# Fitting an antibody Fv to a YbjN domain protein

A surface that mixes exposed hydrophobic side chains with charges of both signs poses an awkward problem: a binder has to cover the greasy parts without stranding a charge away from water. The site here, mostly strands and loops on a YbjN domain-containing protein from Candidatus Thorarchaeota, was of that kind.

Target sequence: MSKLDDIAALLDEIEIIYTREEAGLLMVWDTAQFDDLKVLILASPDENWIFITALFTKFSKIPQEEQHKLMYDMLVSSWKVNGVKFVITKDDYISVTAETNDTDLTGEELRTLIDNTVGACDVLATFTPGYGD

Starting Fv: VH: DVQLQESGPSLVKPSQTLSLTCSVTGDPDPYAPLSWIRKFPGNRLEYMGYVDPLDITYYNPSLKSRISITRDTSKNQYYLDLNSVTTEDTATYYCANLNNGYWGQGTLVTVSA VL: DIVLTQSPATLSVTPGNSVSLSCRASQSVKSYLHWYQQKSHESPRLLIKAASTRMSGIPSRFSGSGSGTDFTLSINSVETEDFGMYFCQQYSDNPLTFGGGTKLEIK

Backbone model:
Amino acid sequence: MSKLDDIAALLDEIEIIYTREEAGLLMVWDTAQFDDLKVLILASPDENWIFITALFTKFSKIPQEEQHKLMYDMLVSSWKVNGVKFVITKDDYISVTAETNDTDLTGEELRTLIDNTVGACDVLATFTPGYGD
Amino acid sequence: DVQLQESGPSLVKPSQTLSLTCSVTGDPDPYAPLSWIRKFPGNRLEYMGYVDPLDITYYNPSLKSRISITRDTSKNQYYLDLNSVTTEDTATYYCANLNNGYWGQGTLVTVSA
Amino acid sequence: DIVLTQSPATLSVTPGNSVSLSCRASQSVKSYLHWYQQKSHESPRLLIKAASTRMSGIPSRFSGSGSGTDFTLSINSVETEDFGMYFCQQYSDNPLTFGGGTKLEIK
């Protein structure tokens, strides 16, 4: 069984709704700040890591005068928020990502990683006021 | 809203490397991996692999030692390299975003001496 | 690898009649199965996502059903534009695999 099959079984156990996609498992969340927030779970090629990630607008679309403050807020929030990081991807997307290489991951631990990621997305919305506009 | 287009040589000699480009225009889904699929004579389709939004690649084990999928995000282009080809690699090659049902038009590559 | 077996290999139908195409998986793929149409010299067109979800722009005469190992694509009142090849594809397990196809042709 693949790593994603193991993760899907955990999602079933903790009753989180997901859809299998070509490369990963897709969840959709309604949150305080988002309707239909997409969160994707991916596995590394060697199947040692999983990534829980959400993608937002491209950083280059942020007005230049706002970019320095946004980068600073993302770095500070990565320190403050447990188990997730705020990043800019190679494709220039603003992103929230959690990762783990835990070989004995439980459903409770997976829920915590997901909750932390989803919660960080709401935090991101507080310093990206143009998101969803 | 997304257009994919394959380009590259239509004829490759045995033992050479087959190199194809997929050009992406429009408004691509940032969650969608870019996949390569080929269709052999006789209508058999084979999934070759992908590169995903985190630059993670997957390669079909049947091709693992010969295949490479890369990309240049500044050009919105993706590349397929298939090393050491034989006549059995003759096929129509497609790039696709399978999540959204977007396929390129396909390019026929013939491997012949 | 998960093997997808499509039957029949060829299906001859008079326009206006209804047909069902079968796809069977060698192991459970749950609902992770796509249906494609491919006409001569064209790329595959995604008709049905996730066993039963019709894609935007696909006529309502197309429907998908099934789960686990047995899947069906139904076409009610076949039209002349529907003739061509039909493929199923699973994405439950890597490598992703395609069925051998069913050719839908005019009787």
């Amino acid at each position: 069984m693949s790593k994603l099959d193991d993760i899907a079984a955990l999602l079933d156990e903790i009753e989180i709704i997901y859809t299998r996609e070509e490369a990963g498992l897709l969840m959709v969340w309604d949150t305080a700040q988002f309707d239909d927030l997409k969160v994707l779970i991916l596995a590394s090629p060697d199947e040692n890591w999983i990534f829980i990630t959400a993608l937002f607008t491209k950083f280059s679309k942020i007005p230049q005068e706002e970019q320095h403050k946004l980068m600073y807020d993302m770095l500070v929030s990565s320190w403050k928020v447990n188990g997730v990081k705020f990043v800019i991807t190679k494709d220039d997307y603003i992103s929230v990502t959690a990762e783990t290489n835990d070989t004995d991951l439980t459903g409770e631990e997976l829920r915590t990683l997901i909750d932390n990621t989803v919660g960080a997305c709401d935090v991101l919305a507080t310093f990206t006021p143009g998101y969803g506009d | 809203d997304v257009q994919l287009q394959e380009s590259g040589p239509s004829l490759v000699k045995p033992s050479q490397t087959l190199s194809l480009t997929c050009s992406v225009t429009g408004d691509p889904d940032p969650y969608a991996p870019l996949s390569w699929i080929r269709k052999f004579p006789g209508n058999r389709l084979e999934y070759m692999g992908y590169v995903d939004p985190l630059d993670i690649t997957y390669y079909n084990p049947s091709l693992k030692s010969r295949i490479s999928i890369t990309r240049d995000t500044s050009k919105n282009q993706y590349y397929l390299d298939l090393n050491s080809v034989t006549t059995e690699d003759t096929a129509t090659y497609y790039c696709a975003n399978l999540n959204n049902g977007y396929w390129g038009q396909g390019t026929l590559v013939t491997v012949s001496a | 690898d998960i093997v997808l077996t499509q039957s029949p290999a060829t299906l001859s139908v008079t326009p206006g009649n209804s047909v069902s195409l079968s796809c069977r998986a060698s192991q459970s793929v749950k609902s992770y199965l796509h249906w494609y149409q491919q006409k001569s010299h064209e790329s595959p067109r995604l008709l049905i996502k996730a066993a039963s979800t019709r894609m935007s722009g696909i006529p309502s005469r197309f429907s998908g059903s099934g789960s686990g190992t047995d899947f069906t694509l139904s076409i009610n009142s076949v039209e002349t534009e529907d003739f061509g090849m039909y493929f199923c594809q699973q994405y439950s397990d890597n490598p992703l695999t395609f069925g051998g196809g069913t050719k839908l042709e005019i009787k």

HC and LC denote the heavy and light chains, and numbering is sequential along each chain. Nothing was measured in a lab; the structures, and the call on each mutation, came from computational prediction. Each trial was built on and compared with the parent, meaning the best design up to then.

## LC CDR3 and the charged stretch

Trial 1 changed Y to K at LC position 91, where the ring had rested against target R20 and E21. Carrying this mutation, the binder was predicted to interact far more weakly than the parent. The model could not place it reliably, so new contacts were unreadable. Lysine might seem suited to nearby glutamates, but it probably could not replace the broad surface of a ring.

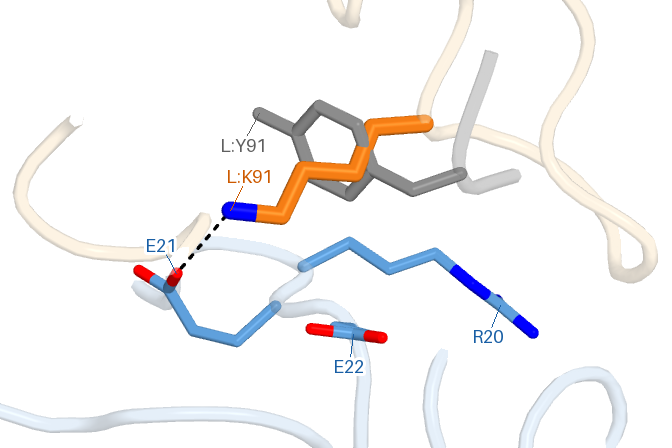
LC Y to K at position 91 beside target R20, E21 and E22, with the old side chain gray, the new one orange and target residues blue. The close-ups each come from a single predicted structure, whose polar contacts are dashed; the text goes by what most predictions agree on, which may be fewer bonds.

## HC CDR1, CDR2 and the hydrophobic patch

Trial 2 changed I to F at HC position 56, which had touched target S44, P45 and F51. The predicted effect was favorable, and this became the parent. Phenylalanine kept those contacts and added target A43, although HC Y47 lost its hydrogen bond to target E22. A flat aromatic ring plausibly covered the proline and phenylalanine better than a branched chain.

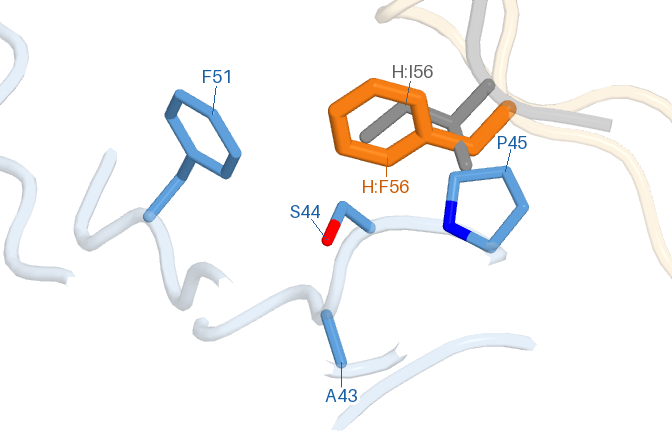
HC I to F at position 56, with target A43, S44, P45 and F51.

Trial 3 changed P to K at HC position 33, which lay against target E22 and A23. Predicted affinity was maintained, so the parent stayed. Lysine touched only A23 and formed no salt bridge. HC S35 lost its hydrogen bond to target E22 while HC N99 gained one to that residue's backbone, among other shifts that may have cancelled out.

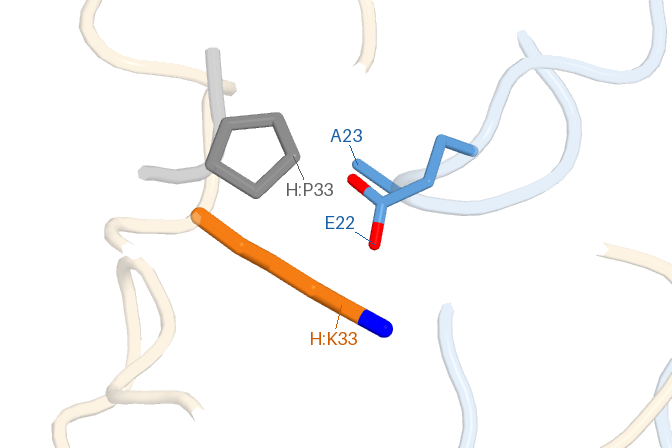
HC P to K at position 33, with target E22 and A23.

Trial 4 combined F to I at HC position 56 with N to T at LC position 94. The phenylalanine had covered target A43, S44, P45 and F51; the asparagine had no consistent partner. The pair greatly weakened predicted binding and was dropped. Isoleucine traded A43 for L42, and threonine found no partner either. Losing the ring probably contributed, but the contacts did not explain so large a fall.

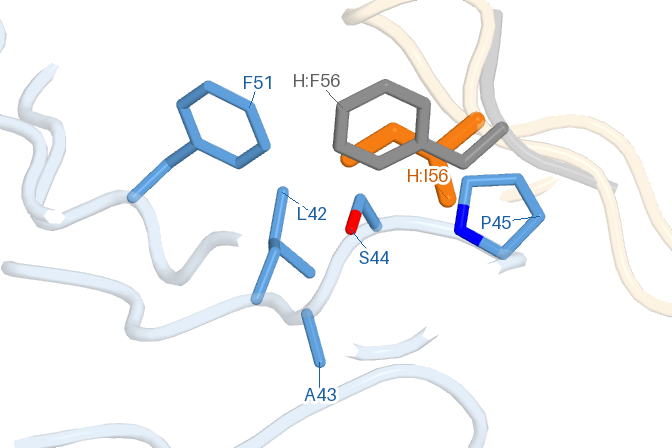
HC F to I at position 56, with target L42, A43, S44, P45 and F51.

Trial 5 changed S to G at HC position 35, whose serine had hydrogen-bonded to target E22. With glycine, the modelled interaction was stronger than the parent's, and the mutation was kept. Glycine made no lasting contact itself. However, HC Y58 now met target P45 and hydrogen-bonded to the A43 backbone, and LC K30 formed a salt bridge with target D5, while some HC contacts with target E22, A23 and A43 lapsed. Removing the side chain may have let the Fv settle differently.

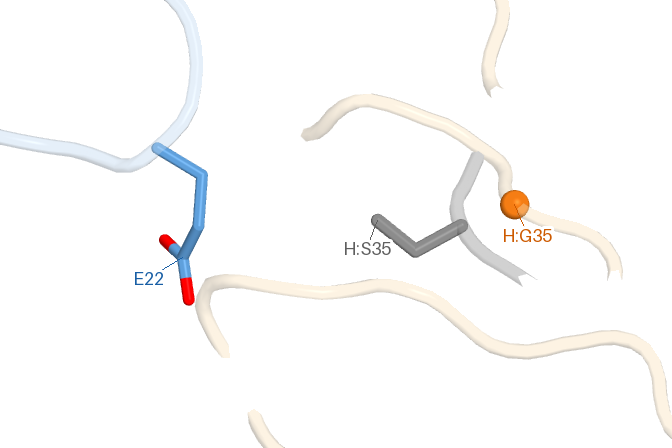
HC S to G at position 35, with target E22.

Trial 6 changed D to L at HC position 55, which had formed a salt bridge with target K90. The computed effect was neutral, and aspartate stayed. Leucine lay against target K90 and D91. Exposed salt bridges often contribute little, since water competes for both charges, and nonpolar contact may have made up the difference.

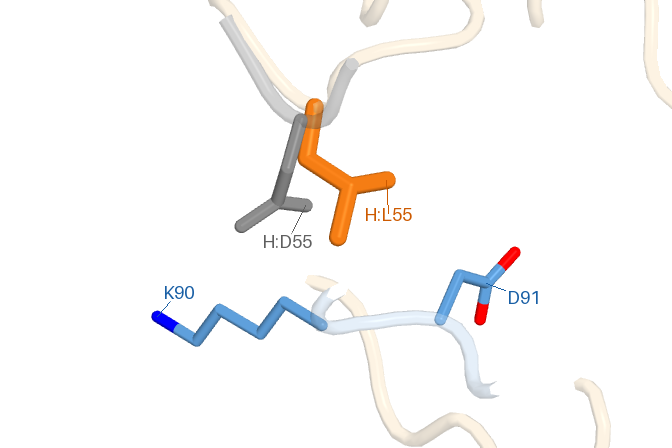
HC D to L at position 55, with target K90 and D91.

Trial 7 changed F to I at HC position 56 alone, where the ring now touched target S44, P45 and F51. Predicted affinity decreased, so phenylalanine remained. Isoleucine reached P45 and F51 but lost S44. Together with trial 2, this suggested that the patch preferred the larger aromatic surface.

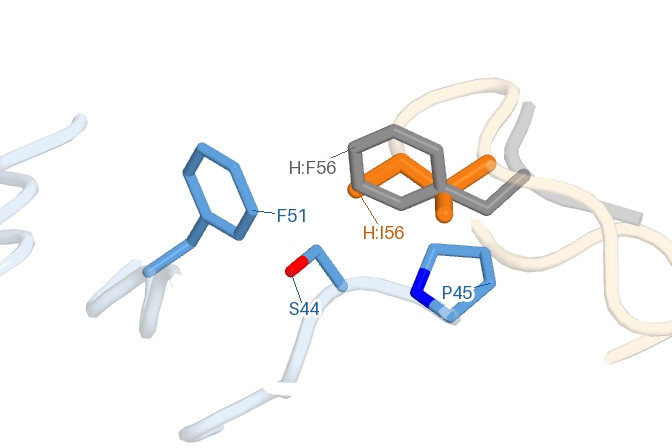
HC F to I at position 56, with target S44, P45 and F51.

Trial 8 paired L to W at HC position 34 with P to L at HC position 53. The old leucine had no regular target contact, and the proline touched target L40. The pair strengthened predicted binding, and both were carried forward. HC L53 reached target L42, T53 and L55, and HC D52 gained contact with L42, while HC W34 stayed off the target. Better coverage of the hydrophobic strands was a plausible cause, but tryptophan could have helped from within the Fv, and neither mutation was tested alone.

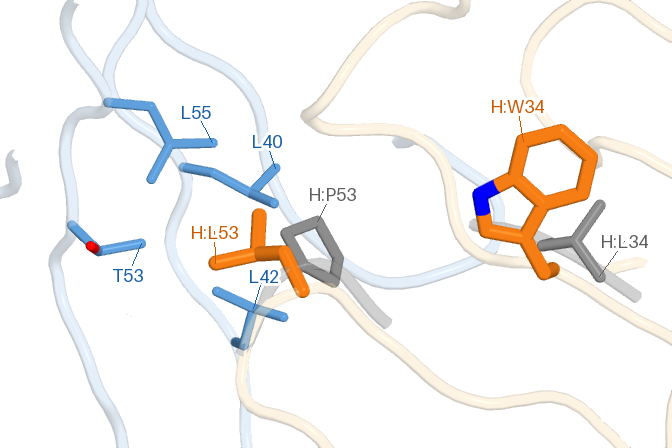
HC P to L at position 53 and L to W at position 34, with target L40, L42, T53 and L55.

## The LC loops near target D5 and R20

Trial 9 changed D to N at LC position 93, whose carboxylate sat near the equally negative target D5. The resulting binder matched the parent in predicted strength and was not adopted. Asparagine removed the like-charge pairing but gained no partner. Perhaps water had already screened the repulsion.

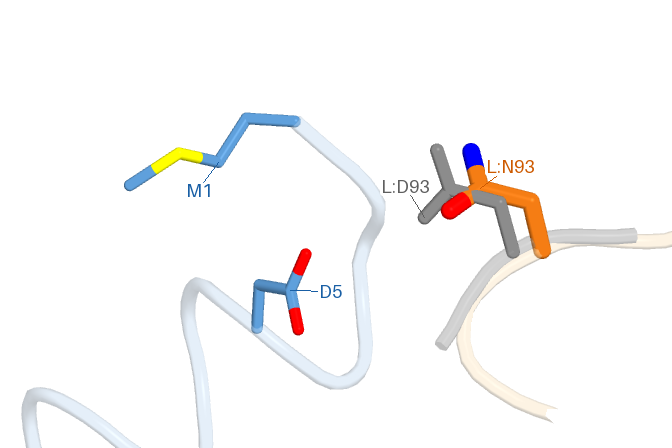
LC D to N at position 93, with target M1 and D5.

Trial 10 combined Y to F at LC position 32, which lay against target R20, with D to N at LC position 93, near target D5. The predicted effect was neutral, and neither was kept. Phenylalanine preserved the R20 contact, and asparagine again had no partner. The tyrosine hydroxyl appeared dispensable.

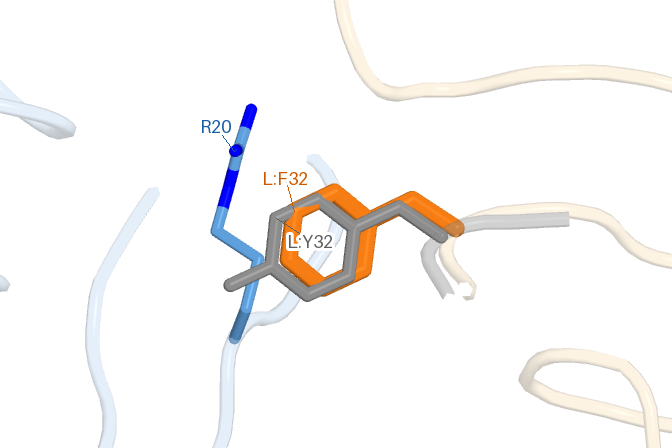
LC Y to F at position 32, with target R20.

## Both sides of the interface: HC CDR2 and the LC loops

Trial 11 changed L to R at HC position 54, which had covered target L42 and F51. Modelled affinity held level, leaving the parent in place. Arginine still touched both, although HC D52 lost target L42 and HC L53 lost target T53 and L55. Its long aliphatic stem probably stood in for leucine while the charged tip stayed in water.

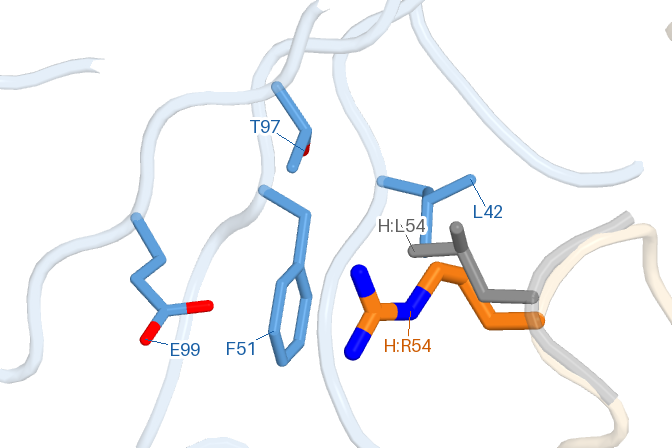
HC L to R at position 54, with target L42, F51, T97 and E99.

Trial 12 changed D to V at HC position 52, which had touched target L42. This weakened predicted binding and was discarded. Valine contacted target A23 instead, and HC T73 lost its contact and backbone hydrogen bond with target K90. Aspartate often holds a turn in shape, so valine may have disturbed the loop despite being more hydrophobic.

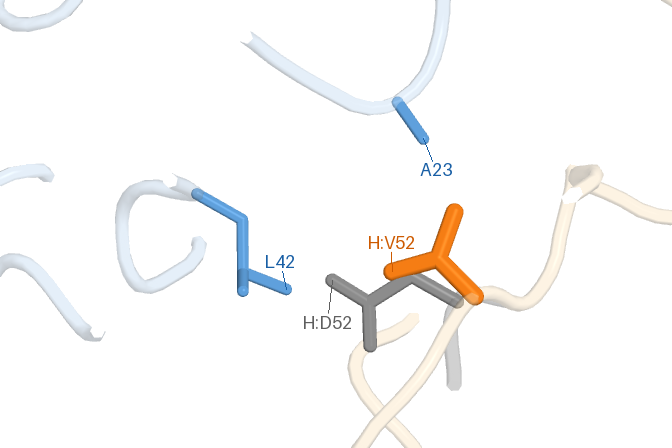
HC D to V at position 52, with target A23 and L42.

Trial 13 tested Y to F at LC position 32 by itself, at the contact with target R20. The computed interaction matched the parent's, and tyrosine stayed. Phenylalanine met R20 too, supporting the inference that the ring supplied this contact without needing a hydroxyl.

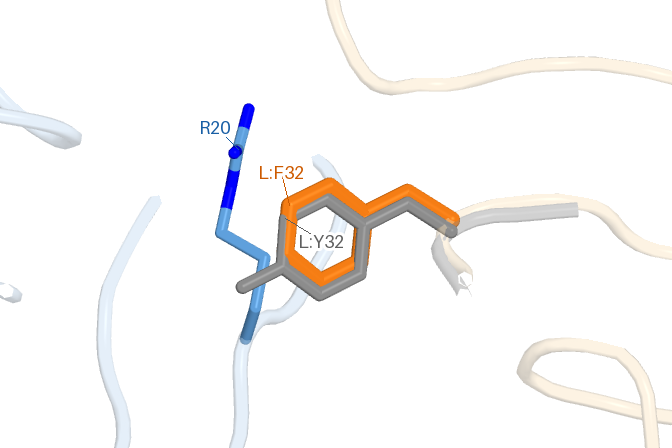
LC Y to F at position 32, shown against target R20.

Trial 14 combined Y to W at HC position 58 with Y to R at LC position 32. The HC tyrosine had touched target P45 and hydrogen-bonded to the A43 backbone; the LC tyrosine lay against target R20. The predicted effect was unfavorable, and both were dropped. Tryptophan lost those HC contacts, arginine put a positive charge against R20, and LC K30 lost its salt bridge to target D5. Either mutation could have been responsible.

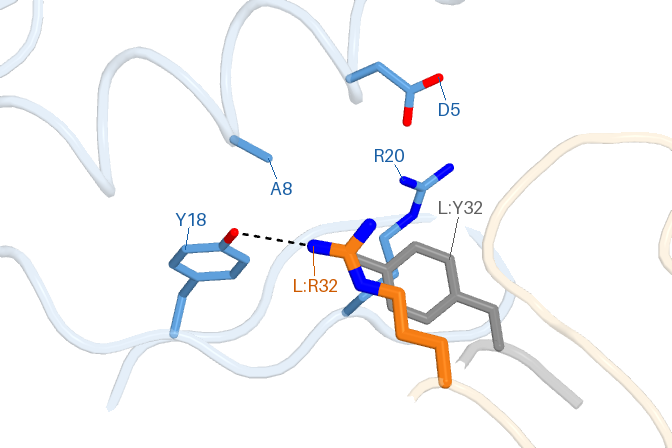
LC Y to R at position 32, with target D5, A8, Y18 and R20.

Trial 15 changed L to K at HC position 53, which had covered target L42, T53 and L55. Predicted affinity fell sharply, so leucine remained. Lysine retained T53 and L55 but lost L42, as did HC D52. Unlike position 54, this spot may have been too enclosed for a charge, making lysine pay to shed water with no salt bridge in return.

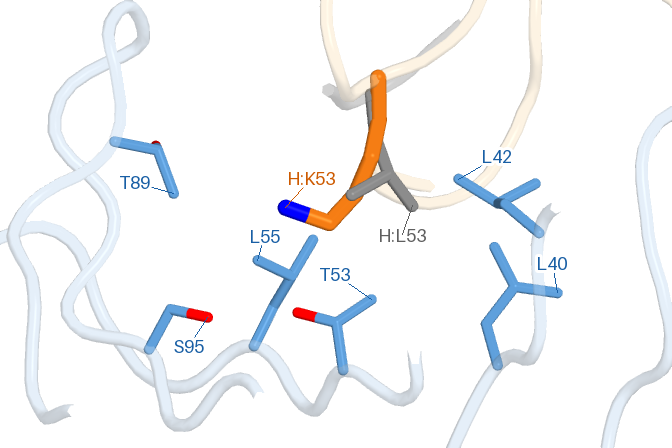
HC L to K at position 53, with target L40, L42, T53, L55, T89 and S95.

Trial 16 changed N to L at LC position 94, which had no consistent partner. The mutation left predicted binding unchanged and was not kept. Leucine found no partner either, though HC Y50 gained contact with target A23 and HC N99 a backbone hydrogen bond to target E22. The added hydrophobic surface apparently had nothing to cover.

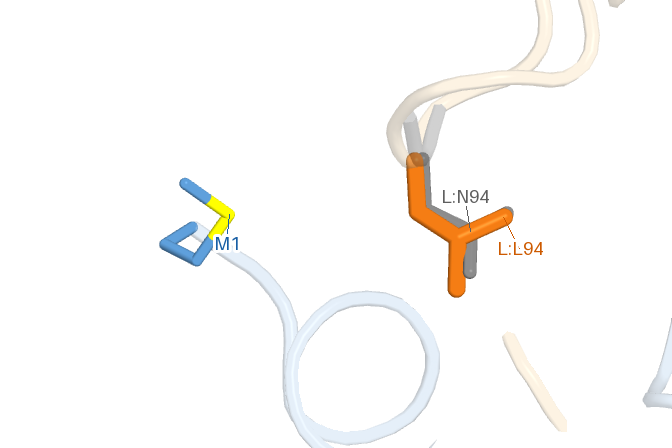
LC N to L at position 94, with target M1.

Trial 17 changed Y to T at LC position 91, which had spanned target R20, E21 and E22 and made a backbone hydrogen bond to R20. With threonine, the modelled interaction was weaker, and the parent stood. Threonine only grazed those residues, and HC Y58 lost its hydrogen bond to target A43. As with lysine, the missing ring was the likely problem.

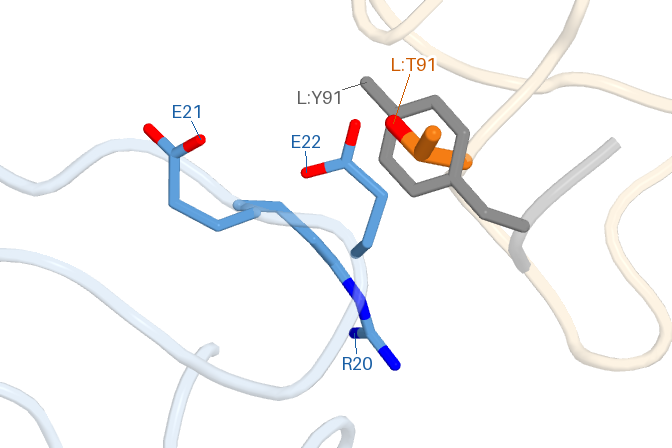
LC Y to T at position 91, with target R20, E21 and E22.

## The whole interface

The best design came from trial 8 and carried HC W34, G35, L53 and F56, with the LC unchanged. It was predicted to bind far better than the start, and its interface was modelled with confidence.

Final Fv: VH: DVQLQESGPSLVKPSQTLSLTCSVTGDPDPYAPWGWIRKFPGNRLEYMGYVDLLDFTYYNPSLKSRISITRDTSKNQYYLDLNSVTTEDTATYYCANLNNGYWGQGTLVTVSA VL: DIVLTQSPATLSVTPGNSVSLSCRASQSVKSYLHWYQQKSHESPRLLIKAASTRMSGIPSRFSGSGSGTDFTLSINSVETEDFGMYFCQQYSDNPLTFGGGTKLEIK

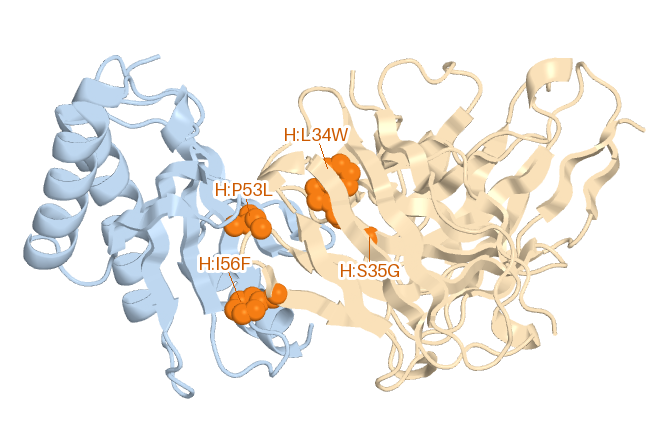
The final complex, with the target pale blue, the binder pale orange and side chains that differ from the start as orange spheres.

On the hydrophobic face, the predictions favored an aromatic ring at HC 56 over target P45 and F51, and leucine at HC 53 over target L42, T53 and L55. Behind these, they favored glycine at HC 35 and aspartate over valine at HC 52. HC W34 was supported only together with L53. HC Y31 also hydrogen-bonded to the backbone of target K38 and L55, but was never varied.

Along target R20 to E22, they favored tyrosine at LC 91, with either tyrosine or phenylalanine at LC 32. In the final model, LC H34 and Q89 hydrogen-bonded to target E22, and LC K49 paired with target E21. HC 33, 54 and 55 and LC 93 tolerated the changes tried.

The predictions argued against lysine at HC 53, lysine or threonine at LC 91, isoleucine at HC 56, and HC W58 combined with LC R32. Overall, they favored well-fitted rings and nonpolar side chains at the main contacts, with little to gain from adjusting peripheral charges.